Scientist: The target is the bacterial RNA-binding protein KhpA: MRYFLELVLQRLIRHPDDVDLRQIEETGHTTFQISVHPEDIGRVIGRNGKTINAIRGVLNAAGSRSDTRVTVQLFENSAA

The starting antibody Fv is: VH: QVQLQESGAGLVKPSETLSLTCGVAGGSISDYSWSWIRQPPGKGLEWIGEIGIGGVTYYNPSLKSRVTISVDTSKSQFSLKLSSVTAADTAVYYCARLAQGLHVIEGLDYWGQGTLVTVSS VL: DIQMTQSPSILSASVGDRVTITCRASQSIGRYLAWYQQKPGKAPTLVIYDASTLQSGVPSRFSGTESGTEFTLTISSLQPDDFATYYCQQLHSTPFTFGQGTKLEIK

Predicted starting complex, target first:
């Protein structure tokens, strides 16, 4: 799951040095917290949320095989 | 504005299959997770299961062997089948949308009005 | 399965009262907790999600808080429209269980 998400983000973002990806494992629930540069947030979301929802679908398909719900949270990093 | 409407037979005989359809208007069915919930008369809410983005299903273990949830994106509908029903399956059945925002799961934000299904000979 | 225990089962109160309803999870659920209001003969409606965030259109007299595995719904000044049954739901792990409900009725 994590490596898939990292590969997808590499294709979408223009500011790779500003990406923070945190993974929180709990029984029955995995959370990915993705922070990206403000200029990249729209590319990760996609038109009408299509991109972020596609990511959520793939991750949940993988998680369901082990009865794990997967949550993807998306944040903007503070731009200084 | 999203609107959900349950439809299906209100009377089902014991041992037969309960079958309901939820029509979804005003939104994209492929962009959300969709749930079935039931409420026996005078009692609390019980989560039956969901069908998520990409067609991933999760079922309440108490019902798992009897439950099938499916989606038909071309008709903007999702469905519930519950096999081998008994009187204990008499309930109001609701369909609902599970929304997810940027940072949080936003809960079941739209519900159908509910439909009573009675299991009786 | 995660058990959600609500208290009280029935709460009698008067217009203007401050009321609290508590929901306790049998294990950690983070902030994956929603509150619903249900009036007789109607579908539930979402009041609060993410433990403390008000759904659009919900009056500000409603608030939610969390402490560990305990979650509280508060109505700061009860209005006639608030008499209903309230349910919590955990959205952490399937099955996404509900509490048994709290009936808030006029005193």
């Amino acid at each position: 799951m994590r490596y898939f998400l990292e590969l997808v983000l590499q294709r979408l973002i223009r500011h790779p040095d500003d990406v923070d990806l945190r993974q929180i494992e709990e029984t029955g629930h995995t959370t990915f917290q993705i922070s990206v540069h403000p200029e990249d947030i729209g590319r990760v979301i996609g038109r009408n949320g299509k991109t972020i929802n596609a990511i959520r679908g793939v991750l949940n398909a993988a998680g369901s095989r082990s009865d794990t719900r997967v949550t993807v949270q998306l944040f903007e990093n503070s731009a200084a | 504005q999203v609107q959900l409407q349950e439809s299906g037979a209100g009377l089902v005989k014991p041992s037969e299959t309960l079958s309901l359809t939820c029509g979804v208007a005003g939104g994209s069915i492929s962009d959300y997770s969709w749930s079935w919930i039931r409420q026996p008369p005078g009692k609390g809410l019980e989560w039956i299961g969901e069908i998520g983005i990409g067609g991933v299903t999760y079922y309440n273990p108490s019902l798992k062997s009897r439950v099938t949830i499916s989606v038909d994106t071309s008709k903007s509908q999702f469905s519930l089948k519950l096999s081998s029903v008994t009187a204990a399956d008499t309930a109001v059945y609701y369909c609902a949308r599970l929304a997810q925002g940027l940072h949080v799961i936003e809960g079941l934000d739209y519900w159908g009005q509910g439909t009573l299904v009675t299991v009786s000979s | 399965d995660i058990q959600m225990t609500q208290s009280p089962s029935i709460l009698s109160a008067s217009v203007g009262d401050r009321v609290t309803i508590t929901c306790r999870a049998s294990q950690s659920i983070g902030r994956y907790l929603a509150w619903y209001q249900q009036k007789p003969g109607k579908a539930p409606t979402l009041v609060i999600y993410d433990a403390s965030t008000l759904q659009s259109g919900v009056p500000s007299r409603f608030s939610g808080t969390e402490s560990g595995t305990e979650f509280t719904l508060t109505i700061s000044s009860l209005q006639p429209d608030d008499f209903a049954t309230y349910y919590c739901q955990q959205l952490h792990s399937t099955p996404f269980t509900f509490g048994q409900g709290t009936k808030l009725e006029i005193k």

Where do they meet?

Colleague: The heavy chain covers a helical face of the target around N53, N60 and S64, and its CDR-H3 lies against the target strand carrying Q73 to F75. The light chain reaches target E26 and H29, and both chains touch target R69. Numbering runs sequentially along each chain. Every structure and outcome here is a model's prediction, not a measurement.

Scientist: The starting design is our template. What does heavy-chain H103->E do?

Colleague: This CDR-H3 histidine hydrogen-bonds to target Q73 and L74 and rests against F75. The candidate is a poorer predicted binder. It has no reliable pose, so I can only infer that glutamate replaces the ring poorly.

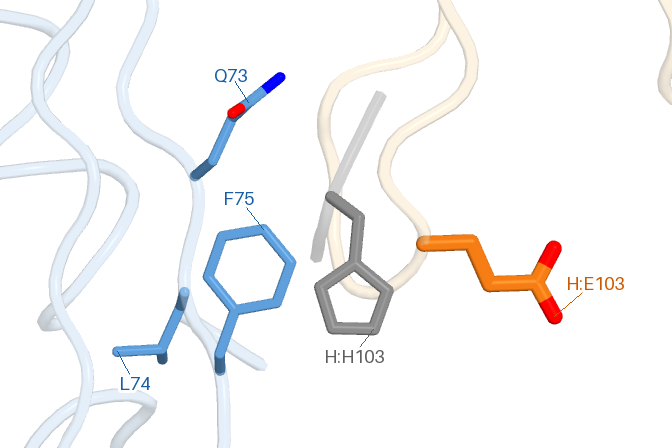
Heavy-chain H103->E is overlaid on the template's pose, with the old side chain gray, the new one orange and target Q73, L74 and F75 blue. Here and below, any dashes link polar atoms that lie close in one sampled model; the text follows the consensus of the predictions, so the two can differ.

Scientist: And next door, heavy-chain L102->V?

Colleague: The leucine touches target I45 and pairs backbone to backbone with target L74. Predicted affinity falls. The pose is uncertain, but valine may be too short to reach that hydrophobic spot.

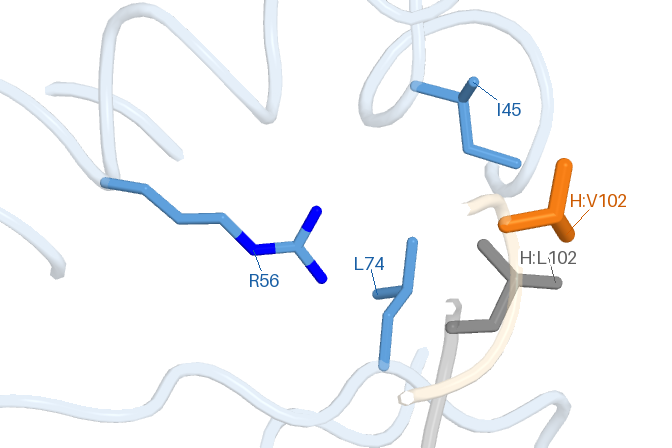
Heavy-chain L102->V is shown with target I45, R56 and L74.

Scientist: Heavy-chain L98 only grazes target R69. What about L98->N?

Colleague: Computed binding goes down, again without a dependable pose. So faint a contact explains little; perhaps the leucine supports the shape of CDR-H3.

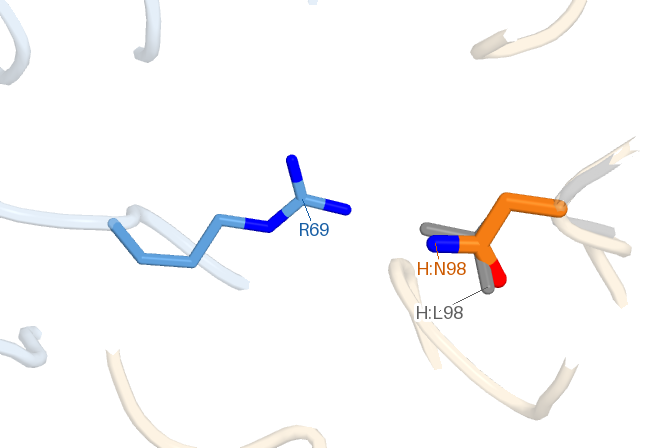
Heavy-chain L98->N is overlaid on the template's pose beside target R69.

Scientist: How does heavy-chain Y58->F/light-chain F96->L fare?

Colleague: The CDR-H2 tyrosine hydrogen-bonds to target N60 and touches S64, while the CDR-L3 phenylalanine lies against target R69. This candidate is a far better predicted binder and becomes the template. Heavy-chain F58 nestles against target S64, D67, T68 and R69. Light-chain L96 keeps the R69 contact, and light-chain T94 joins it. Losing the hydroxyl may let the ring settle differently, but neither edit can be credited alone.

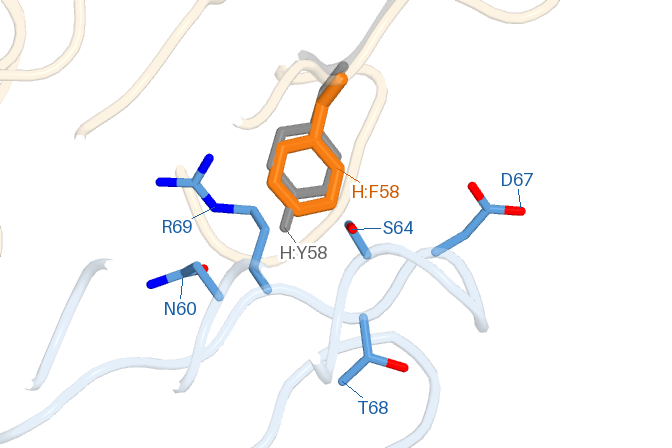
Heavy-chain Y58->F is shown with target N60, S64, D67, T68 and R69.

Scientist: What about heavy-chain S28->M, in CDR-H1?

Colleague: The serine has no lasting contact with the target. Predicted affinity is about the same, so the template stays. Methionine merely brushes target K50, probably burying little surface.

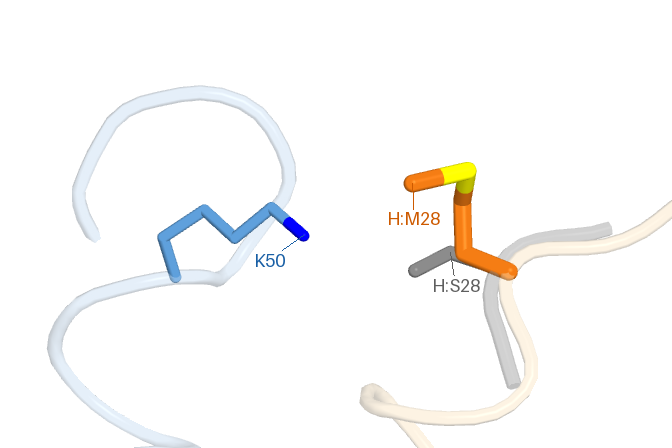
Heavy-chain S28->M is shown with target K50.

Scientist: Heavy-chain V56, in CDR-H2, sits against target N60 and A61. What happens with V56->L?

Colleague: That candidate is expected to be a weaker binder. Leucine keeps those contacts, but heavy-chain F58 loses target T68 and R69, and light-chain S93 loses target G28. The extra bulk may nudge the interface out of place.

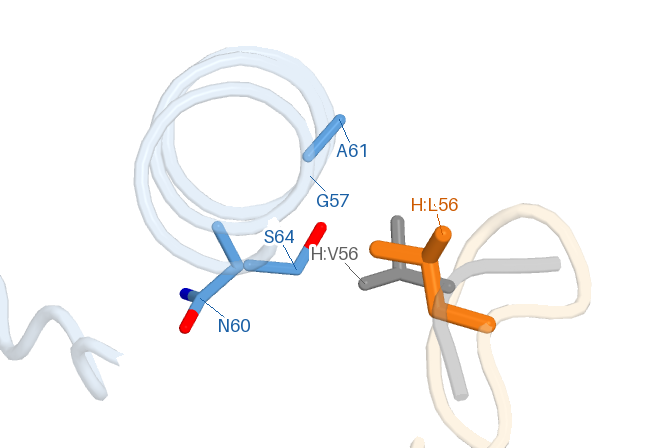
Heavy-chain V56->L is shown with target G57, N60, A61 and S64.

Scientist: And heavy-chain F58->R, replacing the ring that touches target S64 and D67 to R69?

Colleague: Computed binding holds roughly level, and the template keeps phenylalanine. Arginine hydrogen-bonds to target N60 and the T68 backbone and still lies against S64 and R69, though near R69's like charge. Heavy-chain E106 gains a salt bridge to target R69, while other heavy-chain contacts with target R56 and N60 disappear. The gains and losses seem to cancel.

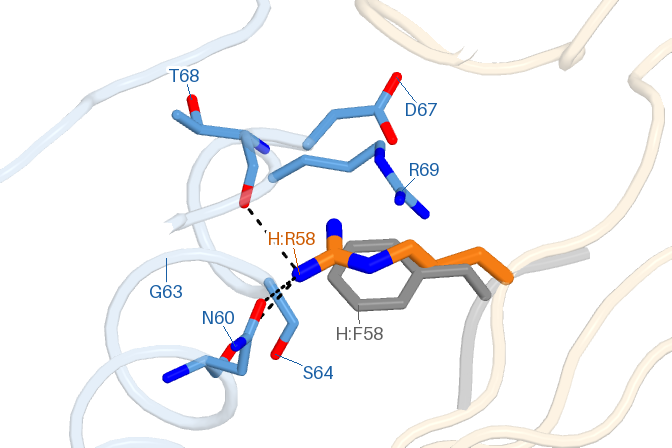
Heavy-chain F58->R is shown with target N60, G63, S64, D67, T68 and R69.

Scientist: What does light-chain S93->A do?

Colleague: This CDR-L3 serine rests on G28 in a target loop. Predicted affinity falls. Alanine only skims target T27, and light-chain H92 loses its hydrogen bond to target E26, suggesting that serine helps position CDR-L3.

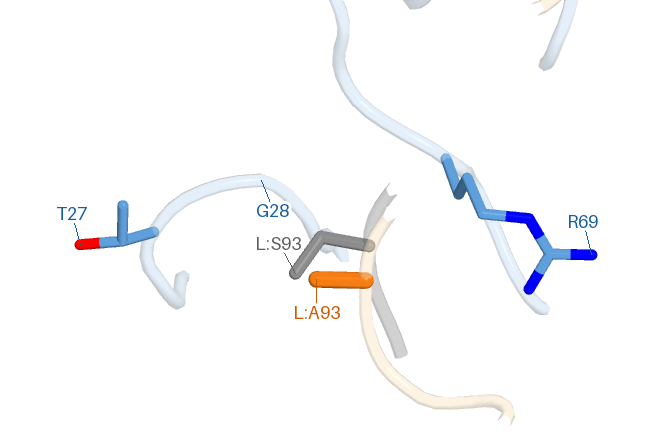
Light-chain S93->A is shown with target T27, G28 and R69.

Scientist: And the same swap in CDR-L1, light-chain S28->A?

Colleague: That serine scarcely reaches target E26. The candidate is a comparable predicted binder and is not kept. Alanine makes no stable contact, and there seems little to lose here.

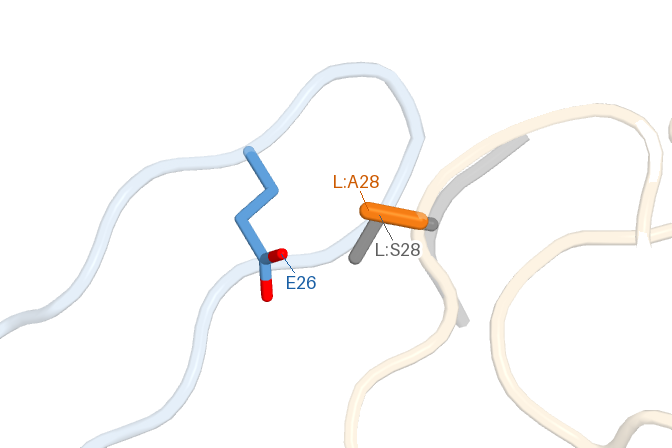
Light-chain S28->A is shown with target E26.

Scientist: Light-chain P95, in CDR-L3, has no persistent target contact. What about P95->H?

Colleague: Predicted affinity rises, and this becomes the template. Histidine has no steady contact either, but its neighbours change partners. Light-chain S93 leaves target G28 and hydrogen-bonds through its backbone to target R69, while light-chain T94 touches and hydrogen-bonds to target D67. Heavy-chain F58 gives up target T68. Replacing the rigid proline may free the loop to make these polar contacts.

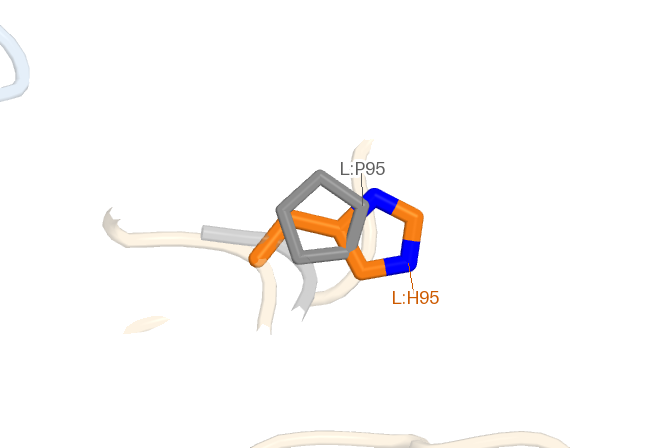
Light-chain P95->H is shown, with no target residue near enough to draw.

Scientist: Heavy-chain F58 now lies against target S64 and R69. How does F58->S fare?

Colleague: Computed binding goes down sharply. Serine has no hold on the target, heavy-chain V56 loses target N60, and light-chain L96 loses target R69. Since arginine is tolerated here, the position probably needs a side chain large enough to fill the space, aromatic or not.

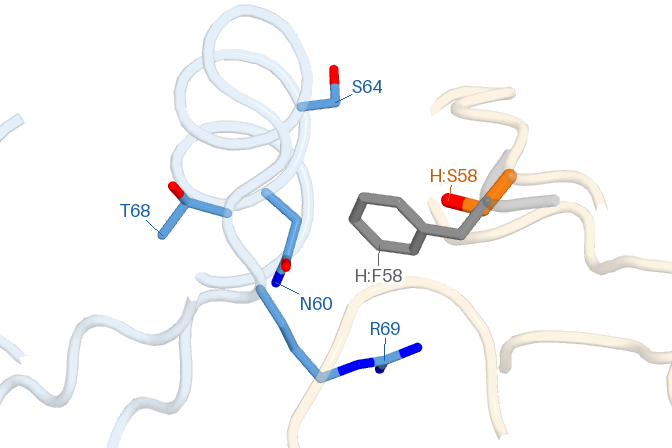
Heavy-chain F58->S is shown with target N60, S64, T68 and R69.

Scientist: What about heavy-chain G52->L?

Colleague: This CDR-H2 glycine makes no consistent target contact. The candidate is expected to be a stronger binder and takes over as the template. Leucine settles against target N60. Heavy-chain I53 trades target G57 for R56 and gains a backbone hydrogen bond to target N60, while heavy-chain V56 reaches target S64. The added side chain likely fills a gap and seats the loop along the helix.

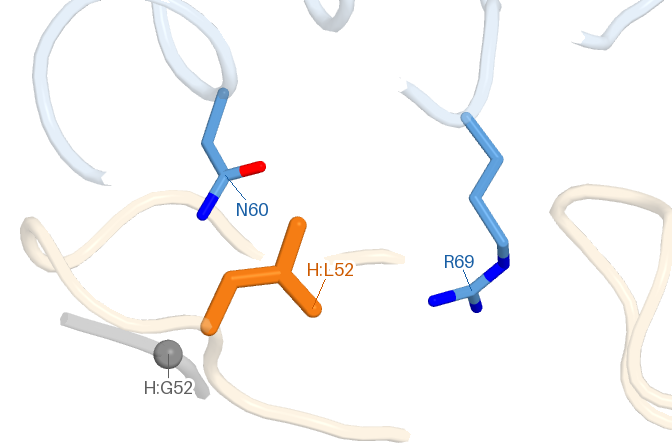
Heavy-chain G52->L is shown with target N60 and R69.

Scientist: What happens with heavy-chain H103->E/I105->L?

Colleague: The histidine still engages target Q73, L74 and F75, and the isoleucine lightly brushes target R69 and T71. The result is a poorer predicted binder. Glutamate keeps the Q73 and F75 contacts but loses the hydrogen bond to the L74 backbone, and leucine makes no stable contact. CDR-H2 also loses contacts with target R56 and N60. Glutamate's side chain cannot donate a hydrogen bond as histidine's can, which may explain both candidates carrying it, though I105->L could contribute.

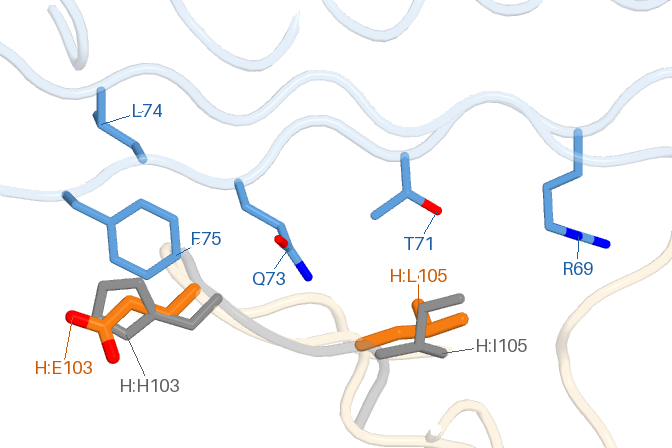
Heavy-chain H103->E/I105->L is shown with target R69, T71, Q73, L74 and F75.

Scientist: And heavy-chain E106->I/light-chain G30->S?

Colleague: In the template, neither the CDR-H3 glutamate nor the CDR-L1 glycine steadily touches the target. Predicted affinity hardly moves, so the template stands. Isoleucine finds no partner, serine just grazes target E26, and heavy-chain I53 loses target R56. Both edited positions appear peripheral.

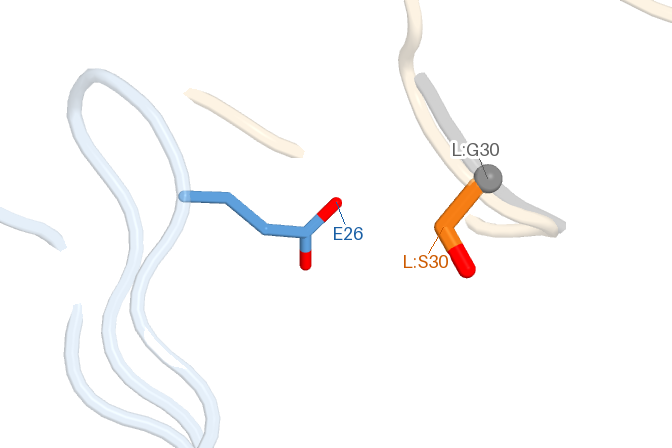
Light-chain G30->S, from the paired edit, is shown with target E26.

Scientist: What does light-chain G30->S do alone, at that same unengaged glycine?

Colleague: Computed binding is essentially unchanged, and the edit is left out. Serine now hydrogen-bonds to target E26, but heavy-chain Q100 loses its bond to the target V72 backbone. These may offset each other, or the new bond may offer little over one to water.

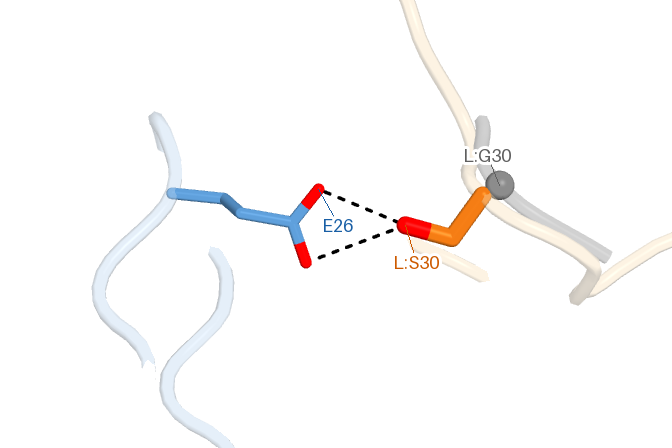
Light-chain G30->S alone is shown with target E26.

Scientist: Which design comes out best overall?

Colleague: The one with heavy-chain G52->L/Y58->F and light-chain P95->H/F96->L. It is a far better predicted binder than the start, with a confidently modelled interface. Its sequence is: VH: QVQLQESGAGLVKPSETLSLTCGVAGGSISDYSWSWIRQPPGKGLEWIGEILIGGVTFYNPSLKSRVTISVDTSKSQFSLKLSSVTAADTAVYYCARLAQGLHVIEGLDYWGQGTLVTVSS VL: DIQMTQSPSILSASVGDRVTITCRASQSIGRYLAWYQQKPGKAPTLVIYDASTLQSGVPSRFSGTESGTEFTLTISSLQPDDFATYYCQQLHSTHLTFGQGTKLEIK

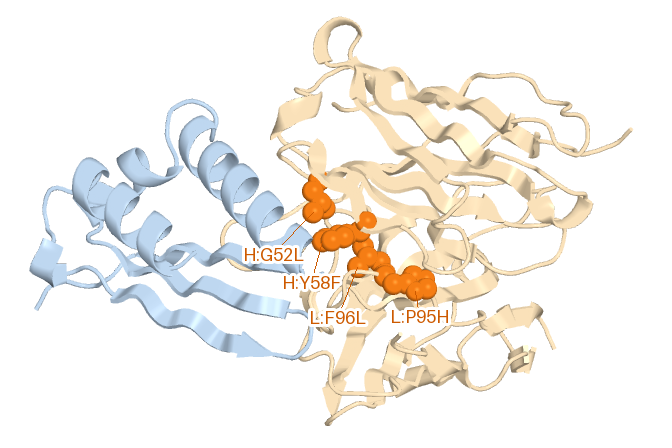
The final complex shows the target in pale blue and the binder in pale orange, with side chains that differ from the start as orange spheres.

Scientist: So what does this target want from a binder?

Colleague: Along the target's helical face, the predictions favor fitted hydrophobic side chains at heavy-chain L52, I53 and V56, with acidic heavy-chain D31 pairing with target K50. Around target R69, they favor heavy-chain E50's salt bridge, a large residue such as phenylalanine or arginine at heavy-chain 58, and light-chain L96 alongside. Small, polar light-chain S93 and T94 supply hydrogen bonds there, with histidine preferred to proline at light-chain 95. At the target strand, they favor heavy-chain L102's hydrophobic reach and heavy-chain H103's hydrogen-bonding ring.

In the heavy chain, they disfavor shortening 58 or 102, enlarging 56, and placing asparagine at 98 or glutamate at 103. In the light chain, they disfavor removing the hydroxyl at 93.